# Designing a minibinder for a bacterial orphan protein

Target, a bacterial orphan protein or possibly one domain of it: MKLSVSNHTSDLYAKYVNVLACGDKPISVGKLHEFTDDLAKSQLLLQDFNWDDWYLNSHLVDRPEYIADASLHECQLLLTAMTRLERFSPGVMDNMRRQGVLIAILERYNNFSMQLAC

Starting minibinder: SAEEEIRELRELLREVRRAFDDGKIDELVDTVERFLEYIESGGDDKTSDFSRADRSAIIAFRRAIRQAKKRGSLARIYLALQAFIYQFIERFR

A model of the two together, with the target as the first chain:
Amino acid sequence: MKLSVSNHTSDLYAKYVNVLACGDKPISVGKLHEFTDDLAKSQLLLQDFNWDDWYLNSHLVDRPEYIADASLHECQLLLTAMTRLERFSPGVMDNMRRQGVLIAILERYNNFSMQLAC
Amino acid sequence: SAEEEIRELRELLREVRRAFDDGKIDELVDTVERFLEYIESGGDDKTSDFSRADRSAIIAFRRAIRQAKKRGSLARIYLALQAFIYQFIERFR
């Protein structure tokens, strides 16, 4: 269950840190598909997602620094919501990239891998 | 019709996206309030037919918007509106 998470989260950081960075360069459709596929393969998306839990934790997107101490589950809530909304309304993920939310989650995932290595 | 309402909601989402892209948080908040007013006034029978669970979602949504306005959180207002409209449209499927 937790055995593979640290390896996948550090691989995600290396692969996507430049793609998800804040700035003017939007995420390409191809890179977005790769990212969401990698999240699913790494079990970083929730299967039992519900919107009530998301609303209770939605304050985490107010400022990227709030995500720095988020739990794995809280990060999964945020990502699962965004992937579902992206399928309905294309552009949601890139907007969250522009706000610094995606890179904050990626950095938080990377911190989980460093914690396990210690 | 449900199809017509879904089309109107998708057009609302495009307006929301434009306001977000321009960084116009006041316009985004105004759009949210107009949408809530429409929903809560019972504008027509198809959009005013809420179960208890639907009313709980409205309460959660309004709380999230109020908190996000206080903090100036463009990201949370945008996501909460997307999430609420997504949930609302799922009622028509």

All structures and effects on binding described here are computed predictions, not measurements.

## Helix 4 and the charges flanking it

What happens with arginine in place of the binder's Leu79, on helix 4?

Predicted binding is much weaker than for the starting design, which remains the reference, the best design so far. Leucine rests against the target's Trp54, Val61 and Met96, whereas the arginine variant has no reliable bound structure. The likely cost is pushing a long, charged side chain into a hydrophobic patch.

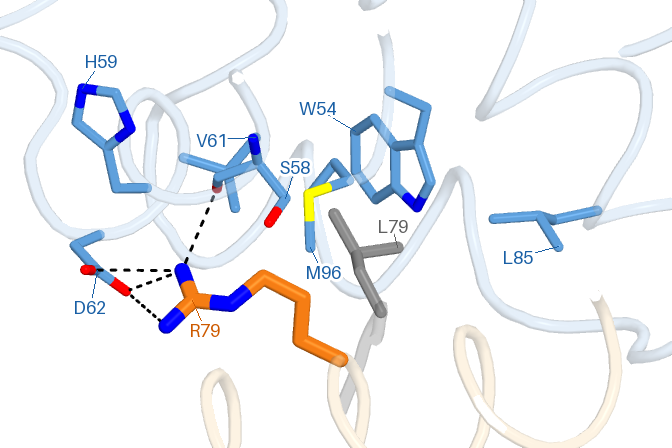
Arginine (orange) in place of Leu79 (gray), with target residues in blue, including Trp54, Val61 and Met96. Throughout, dashed lines are the polar contacts of just the one model drawn; the discussion ignores those that don't recur across predictions.

What about tryptophan in place of Asp21, on the binder's helix 1?

The swap is predicted to be neutral and is not kept. A salt bridge to the target's Arg98 gives way to tryptophan lying against that arginine, while the binder's Gln82 loses touch with the target's Val92. Either the new packing compensates or the salt bridge contributes little.

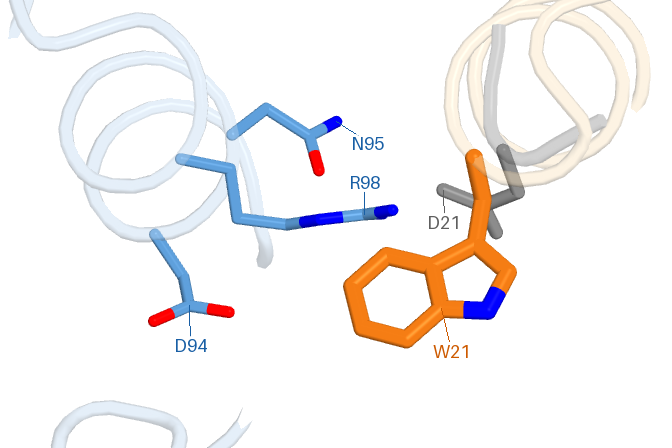
Tryptophan in place of Asp21, with the target's Asp94, Asn95 and Arg98.

How does the binder fare with glutamate in place of Ala75, lysine in place of Arg76 and arginine in place of Gln87?

This step is predicted to weaken binding greatly, and the complex cannot be modelled with confidence. In the reference, Ala75 fits against the target's Val61, Met96 and Gln99. Arg76 lies along the target's Ser58, His59 and Val61 and pairs with its Asp62, while Gln87 touches the target's Trp51 and hydrogen bonds to its Tyr55. Glutamate may be too large and charged for alanine's niche, but no single swap can be blamed.

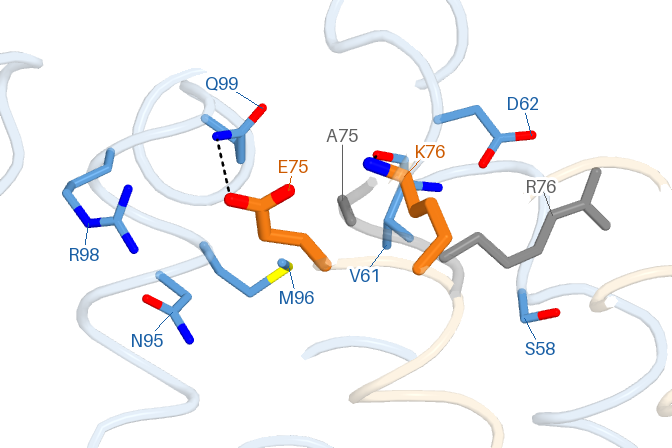
Lysine in place of Arg76 and glutamate in place of Ala75, with target residues including Val61, Asp62 and Met96.

What does glutamine in place of Arg71 do on the binder's helix 3?

Predicted binding is about the same, so the reference stands. Glutamine still touches the target's Asp62 but cannot form arginine's salt bridge. The binder's Ser73 and Arg76 also engage that aspartate, which may make this charge dispensable.

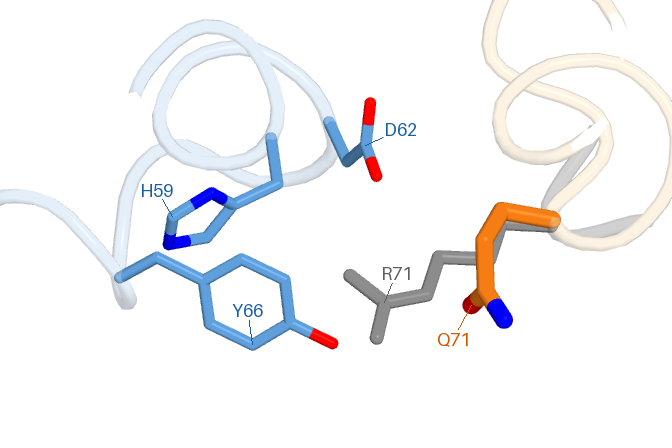
Glutamine in place of Arg71, with the target's His59, Asp62 and Tyr66.

What follows from phenylalanine in place of Arg17, tryptophan in place of Leu79 and leucine in place of Gln82?

The combination is predicted to be strongly deleterious, and no dependable binding arrangement emerges. The new side chains cannot reproduce the hydrogen bonds from Arg17 to the backbone of the target's Pro90 or from Gln82 to the target's Ser89. Tryptophan may also overfill leucine's site, though these possible causes cannot be separated.

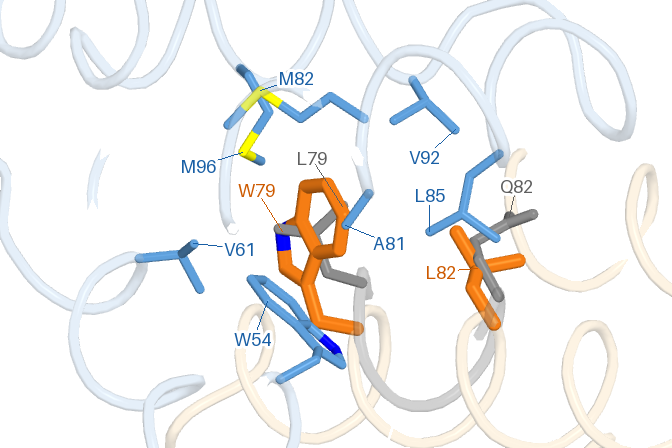
Tryptophan in place of Leu79 and leucine in place of Gln82, with target residues including Trp54, Leu85 and Met96.

What is the effect of tryptophan in place of the binder's Tyr78?

Predicted binding is plainly weaker. Both rings lie against the target's Val92, Asn95 and Met96, but only tyrosine hydrogen bonds to Asn95. The binder's Ala75 also parts from the target's Val61 and Met96, and its Gln82 from Val92. The larger ring seems to give up a useful polar contact while unsettling its neighbors.

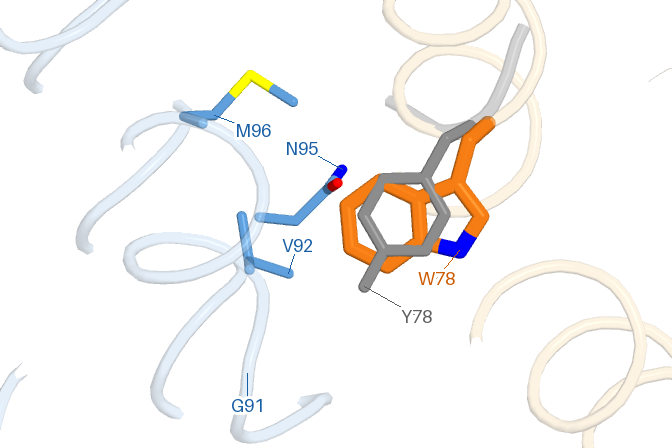
Tryptophan in place of Tyr78, with the target's Val92, Asn95 and Met96.

## Around the target's Phe88

What happens with glutamate in place of Arg10, on the binder's helix 1?

Reversing this charge is predicted to be neutral, and the swap is set aside. Arginine leans on the target's Phe88, while glutamate makes no lasting contact. Other binder residues surround that ring, so arginine's share is probably small.

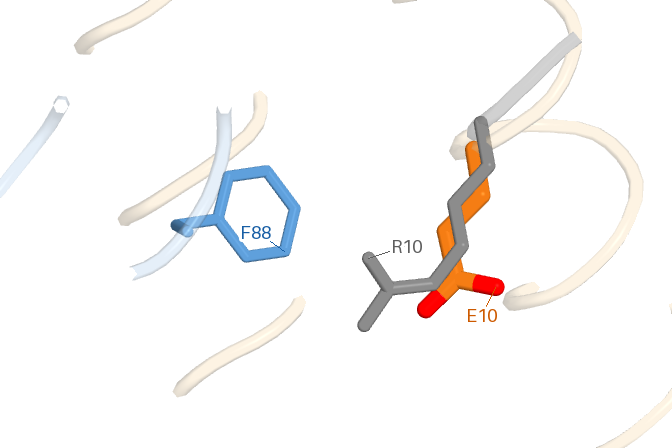
Glutamate in place of Arg10, with the target's Phe88.

What about proline in place of Asp21, glycine in place of Ala80 and phenylalanine in place of Ile89?

Together they are predicted to weaken binding sharply. Proline abandons the salt bridge to the target's Arg98, and glycine only grazes the target's Trp54, where alanine was seated. Phenylalanine keeps isoleucine's contact with the target's Phe88.

Elsewhere, the binder's Leu13 leaves Phe88 and its Phe20 leaves the target's Asn95 and Gln99, despite gains for helix 4 at the target's Tyr55 and Asp62. Proline and glycine both tend to destabilize helices, a plausible explanation that this combined step cannot confirm.

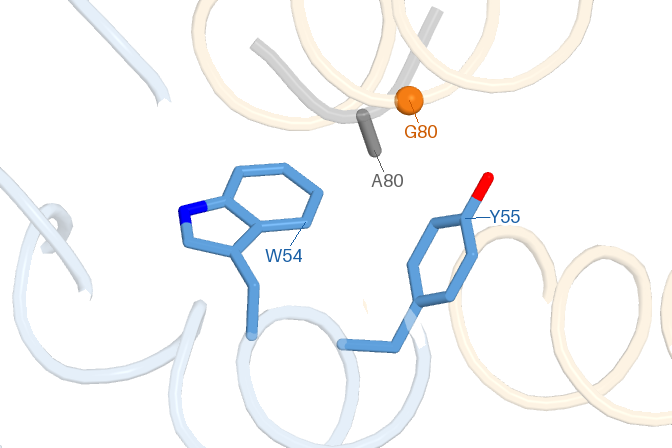
Glycine in place of Ala80, with the target's Trp54 and Tyr55.

How does arginine in place of the binder's Tyr86 fare?

The swap is predicted to be clearly deleterious. Arginine retains tyrosine's contacts with the target's Leu85 and Phe88 and hydrogen bonds to the backbone of its Arg84. However, it loses the target's Trp51 and comes near the like charge of the target's Arg87. The binder's Gln87 also loses its hydrogen bond to the target's Tyr55. The particular way arginine settles here may be responsible, more than the absence of a ring.

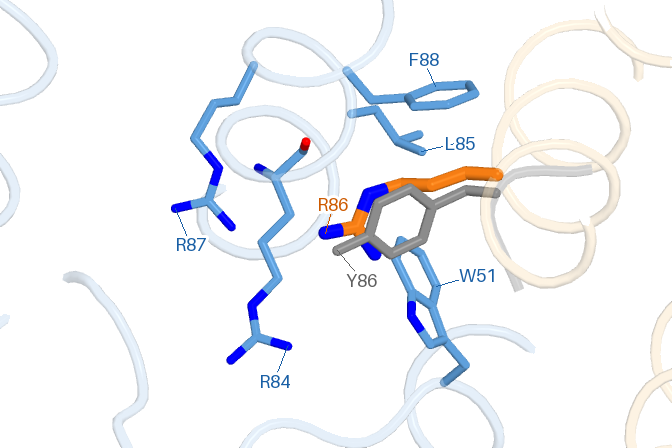
Arginine in place of Tyr86, with the target's Trp51, Arg84, Leu85, Arg87 and Phe88.

What does alanine in place of Leu13 do on the binder's helix 1?

Predicted binding is plainly stronger, and this design becomes the reference. Alanine touches the target's Phe88, as leucine did. The binder's Ala75 loses contact with the target's Val61, and its Gln82 with Val92, so the contacts do not explain the gain. A small, helix-favoring residue may simply fit more easily beside the ring.

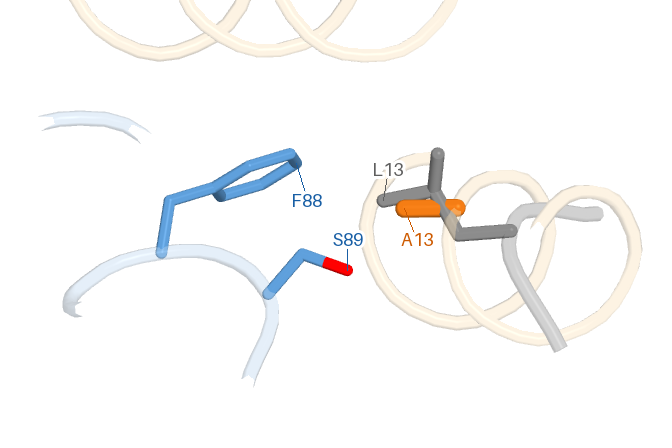
Alanine in place of Leu13, with the target's Phe88 and Ser89.

## Helix 4 and the target's Leu85 to Met96

What happens with alanine in place of the binder's Gln82?

This swap is predicted to weaken binding greatly relative to the new reference. Alanine still touches the target's Leu85 but cannot hydrogen bond to its Ser89. The binder's Tyr78 loses its hydrogen bond to the target's Asn95, and the binder's Arg10 and Arg71 leave the target's Phe88 and Tyr66, respectively. Although the binder's Ala83 gains contact with the target's Trp54, alanine at 82 probably leaves too much space unfilled, with no polar contact to compensate.

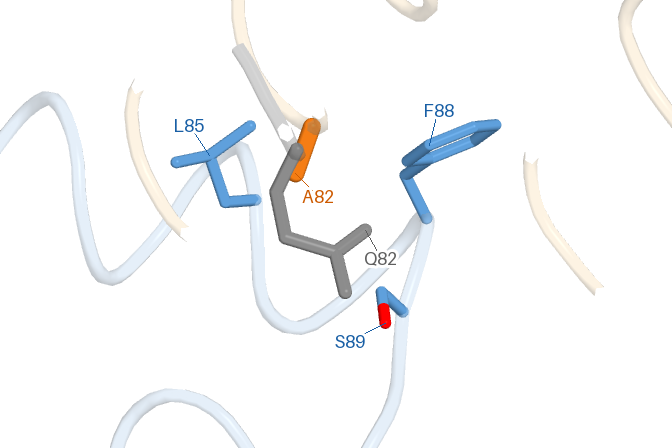
Alanine in place of Gln82, with the target's Leu85, Phe88 and Ser89.

What about glycine in place of Asp21, lysine in place of Ala75 and alanine in place of Gln82?

Predicted binding is far weaker, and the binder finds no convincing position on the target. Glycine cannot pair with the target's Arg98, and lysine brings bulk and charge to where Ala75 meets the target's Met96 and Gln99. Since alanine at 82 is already very costly alone, this step says little about the other swaps.

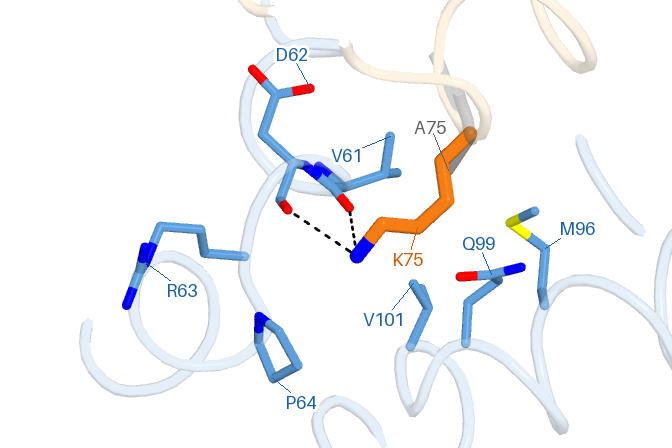
Lysine in place of Ala75, with target residues including Val61, Met96 and Gln99.

How does the binder fare with alanine in place of Asp21, isoleucine in place of Thr47 and valine in place of Gln82?

The set is predicted to be neutral and is not carried forward. Alanine only brushes the target's Arg98, and loop position 47 has no stable target contact with either residue. Valine lacks the hydrogen bond to the target's Ser89 but touches its Phe88 as well as Leu85. That bond is therefore dispensable in this combination, perhaps because valine fills space that alanine at 82 cannot.

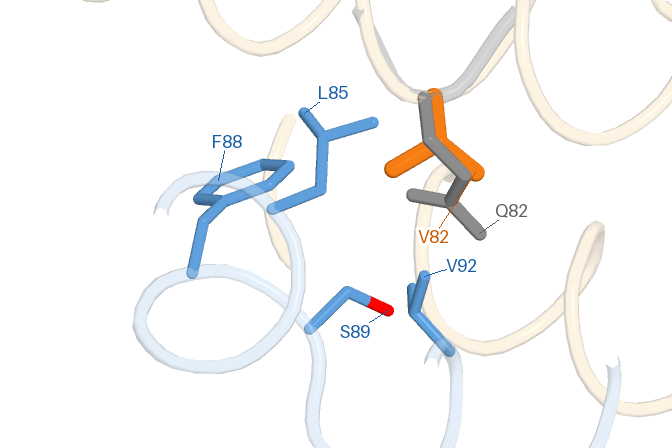
Valine in place of Gln82, with the target's Leu85, Phe88, Ser89 and Val92.

What does glutamine in place of the binder's Arg17 do?

Predicted binding is essentially unchanged, and the reference stays. Glutamine keeps the hydrogen bond to the backbone of the target's Pro90 and adds bonds to its Ser89 and Asn95. The binder's Ala75 regains the target's Val61, while its Arg71 lets go of the target's Tyr66. Extra hydrogen bonds may bring little because they replace bonds to water.

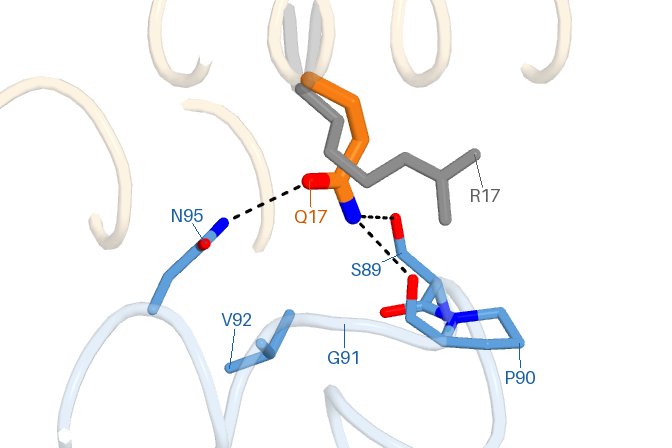
Glutamine in place of Arg17, with the target's Ser89, Pro90 and Asn95.

What follows from tyrosine in place of Asp21, glutamine in place of Arg71 and phenylalanine in place of Leu79?

This step is predicted to be strongly deleterious. Tyrosine merely skims the target around Arg98, and glutamine gives up arginine's hold on the target's Asp62 and Tyr66. Phenylalanine keeps leucine's partners and also reaches the target's Ala81, Met82 and Leu85, while the binder's Gln82 loses contact with Leu85.

Earlier swaps at 21 and 71 were tolerated, so crowding at 79 is the leading suspect, though it is not isolated. Touching more of the target need not mean fitting it better.

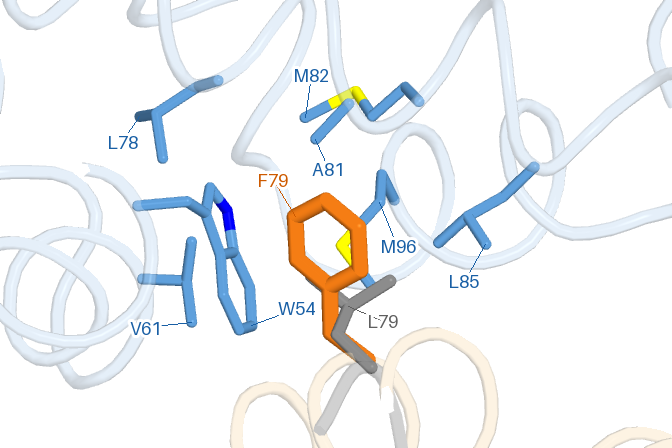
Phenylalanine in place of Leu79, with target residues including Trp54, Val61, Met82, Leu85 and Met96.

## The target's Ser89 and Tyr55 surroundings

What happens with asparagine in place of Arg17, serine in place of Arg52 and lysine in place of Tyr86?

The combination is predicted to be clearly beneficial and becomes the reference, retaining Ala13. Asparagine keeps the hydrogen bond to the backbone of the target's Pro90 and adds one to its Ser89. Position 52, on helix 3, has no persistent target contact before or after. Lysine touches only the target's Phe88, giving up Trp51 and Leu85. Meanwhile, the binder's Phe20, Ala64 and Ala75 gain contact with the target's Met96, Tyr55 and Val61, respectively.

The binder may sit better overall, but no single swap can take the credit. Lysine shows no close approach to the target's Arg87, which may distinguish it from arginine at 86.

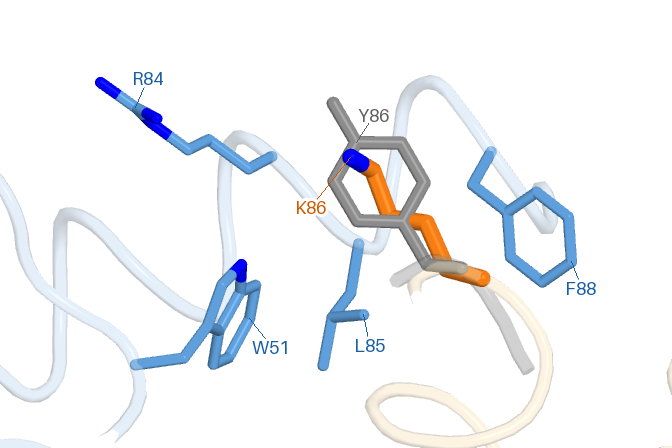
Lysine in place of Tyr86, with the target's Trp51, Arg84, Leu85 and Phe88.

What about aspartate in place of the binder's Gln82?

Predicted binding is much weaker, with no trustworthy model of the complex. Glutamine lies against the target's Leu85 and hydrogen bonds to its Ser89. Aspartate is shorter and charged, and shedding its water beside a hydrophobic surface is probably costly.

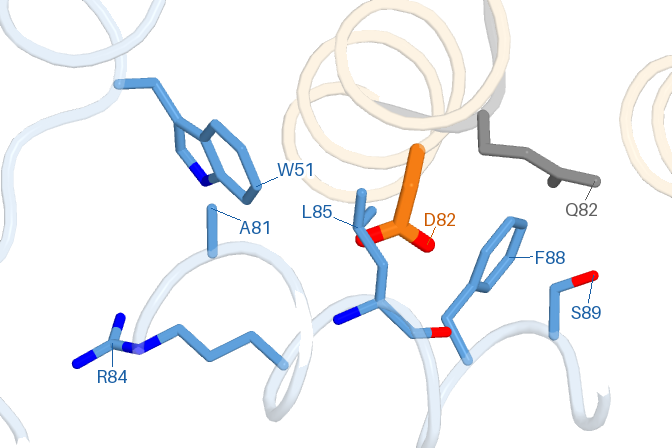
Aspartate in place of Gln82, with the variant laid onto the earlier design's pose and target residues including Leu85, Phe88 and Ser89.

What does aspartate in place of Phe61 do on the binder's helix 3?

The swap is predicted to weaken binding plainly and is not kept. Phenylalanine rests on the target's Tyr55, whereas aspartate makes no consistent contact. The binder's Ala60 and Ala64 also leave Tyr55, and its Ser73 loses a hydrogen bond to the target's Asp62. Helix 4 picks up contacts with the target's Tyr55 and Leu85, but these apparently cannot replace the hydrophobic support from helix 3.

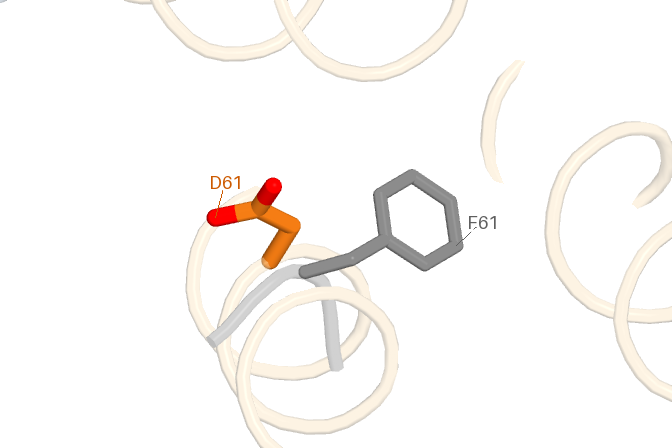
Aspartate in place of Phe61, with the old binder laid onto the new pose and no target residue close enough to be drawn.

## The whole interface

The best design carries alanine in place of Leu13, asparagine in place of Arg17, serine in place of Arg52 and lysine in place of Tyr86. Its interface is modelled with confidence, and its predicted binding is stronger than that of the starting design.

Final minibinder: SAEEEIRELRELAREVNRAFDDGKIDELVDTVERFLEYIESGGDDKTSDFSSADRSAIIAFRRAIRQAKKRGSLARIYLALQAFIKQFIERFR

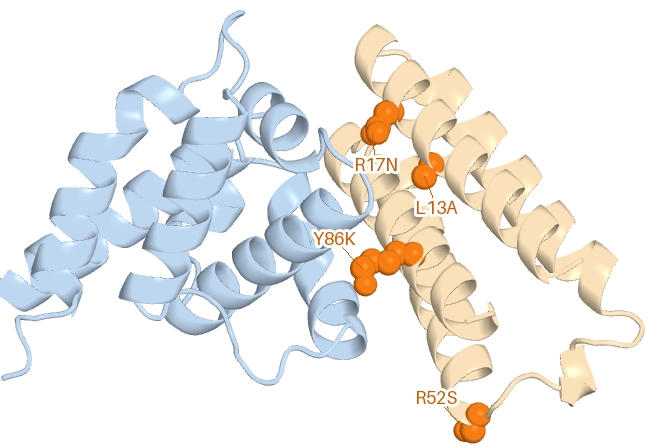
The whole final complex, with the target pale blue, the binder pale orange and the side chains that differ from the start as orange spheres.

The predictions favor a binder whose helix 4 fits closely against the target's hydrophobic surface. They support leucine at 79 against the target's Trp54, Val61 and Met96, tyrosine at 78 bonding to its Asn95, and glutamine at 82 by its Leu85 and Ser89. Valine at 82 is tolerated in one combination. The small alanines at 75 and 80 seem worth keeping, though they were changed only alongside other residues.

Beyond helix 4, the predictions favor the binder's Phe61 against the target's Tyr55 and a small residue at 13 beside the target's Phe88. Asn17, Ser52 and Lys86 are supported only as a set. The binder's charges at 10, 21 and 71 appear individually dispensable.

The swaps to avoid are arginine at 79 or 86, tryptophan at 78, alanine or aspartate at 82, and aspartate at 61. Evidence from combined swaps also argues, less firmly, against large rings at 79, charges at 75, and proline or glycine within the contacting helices.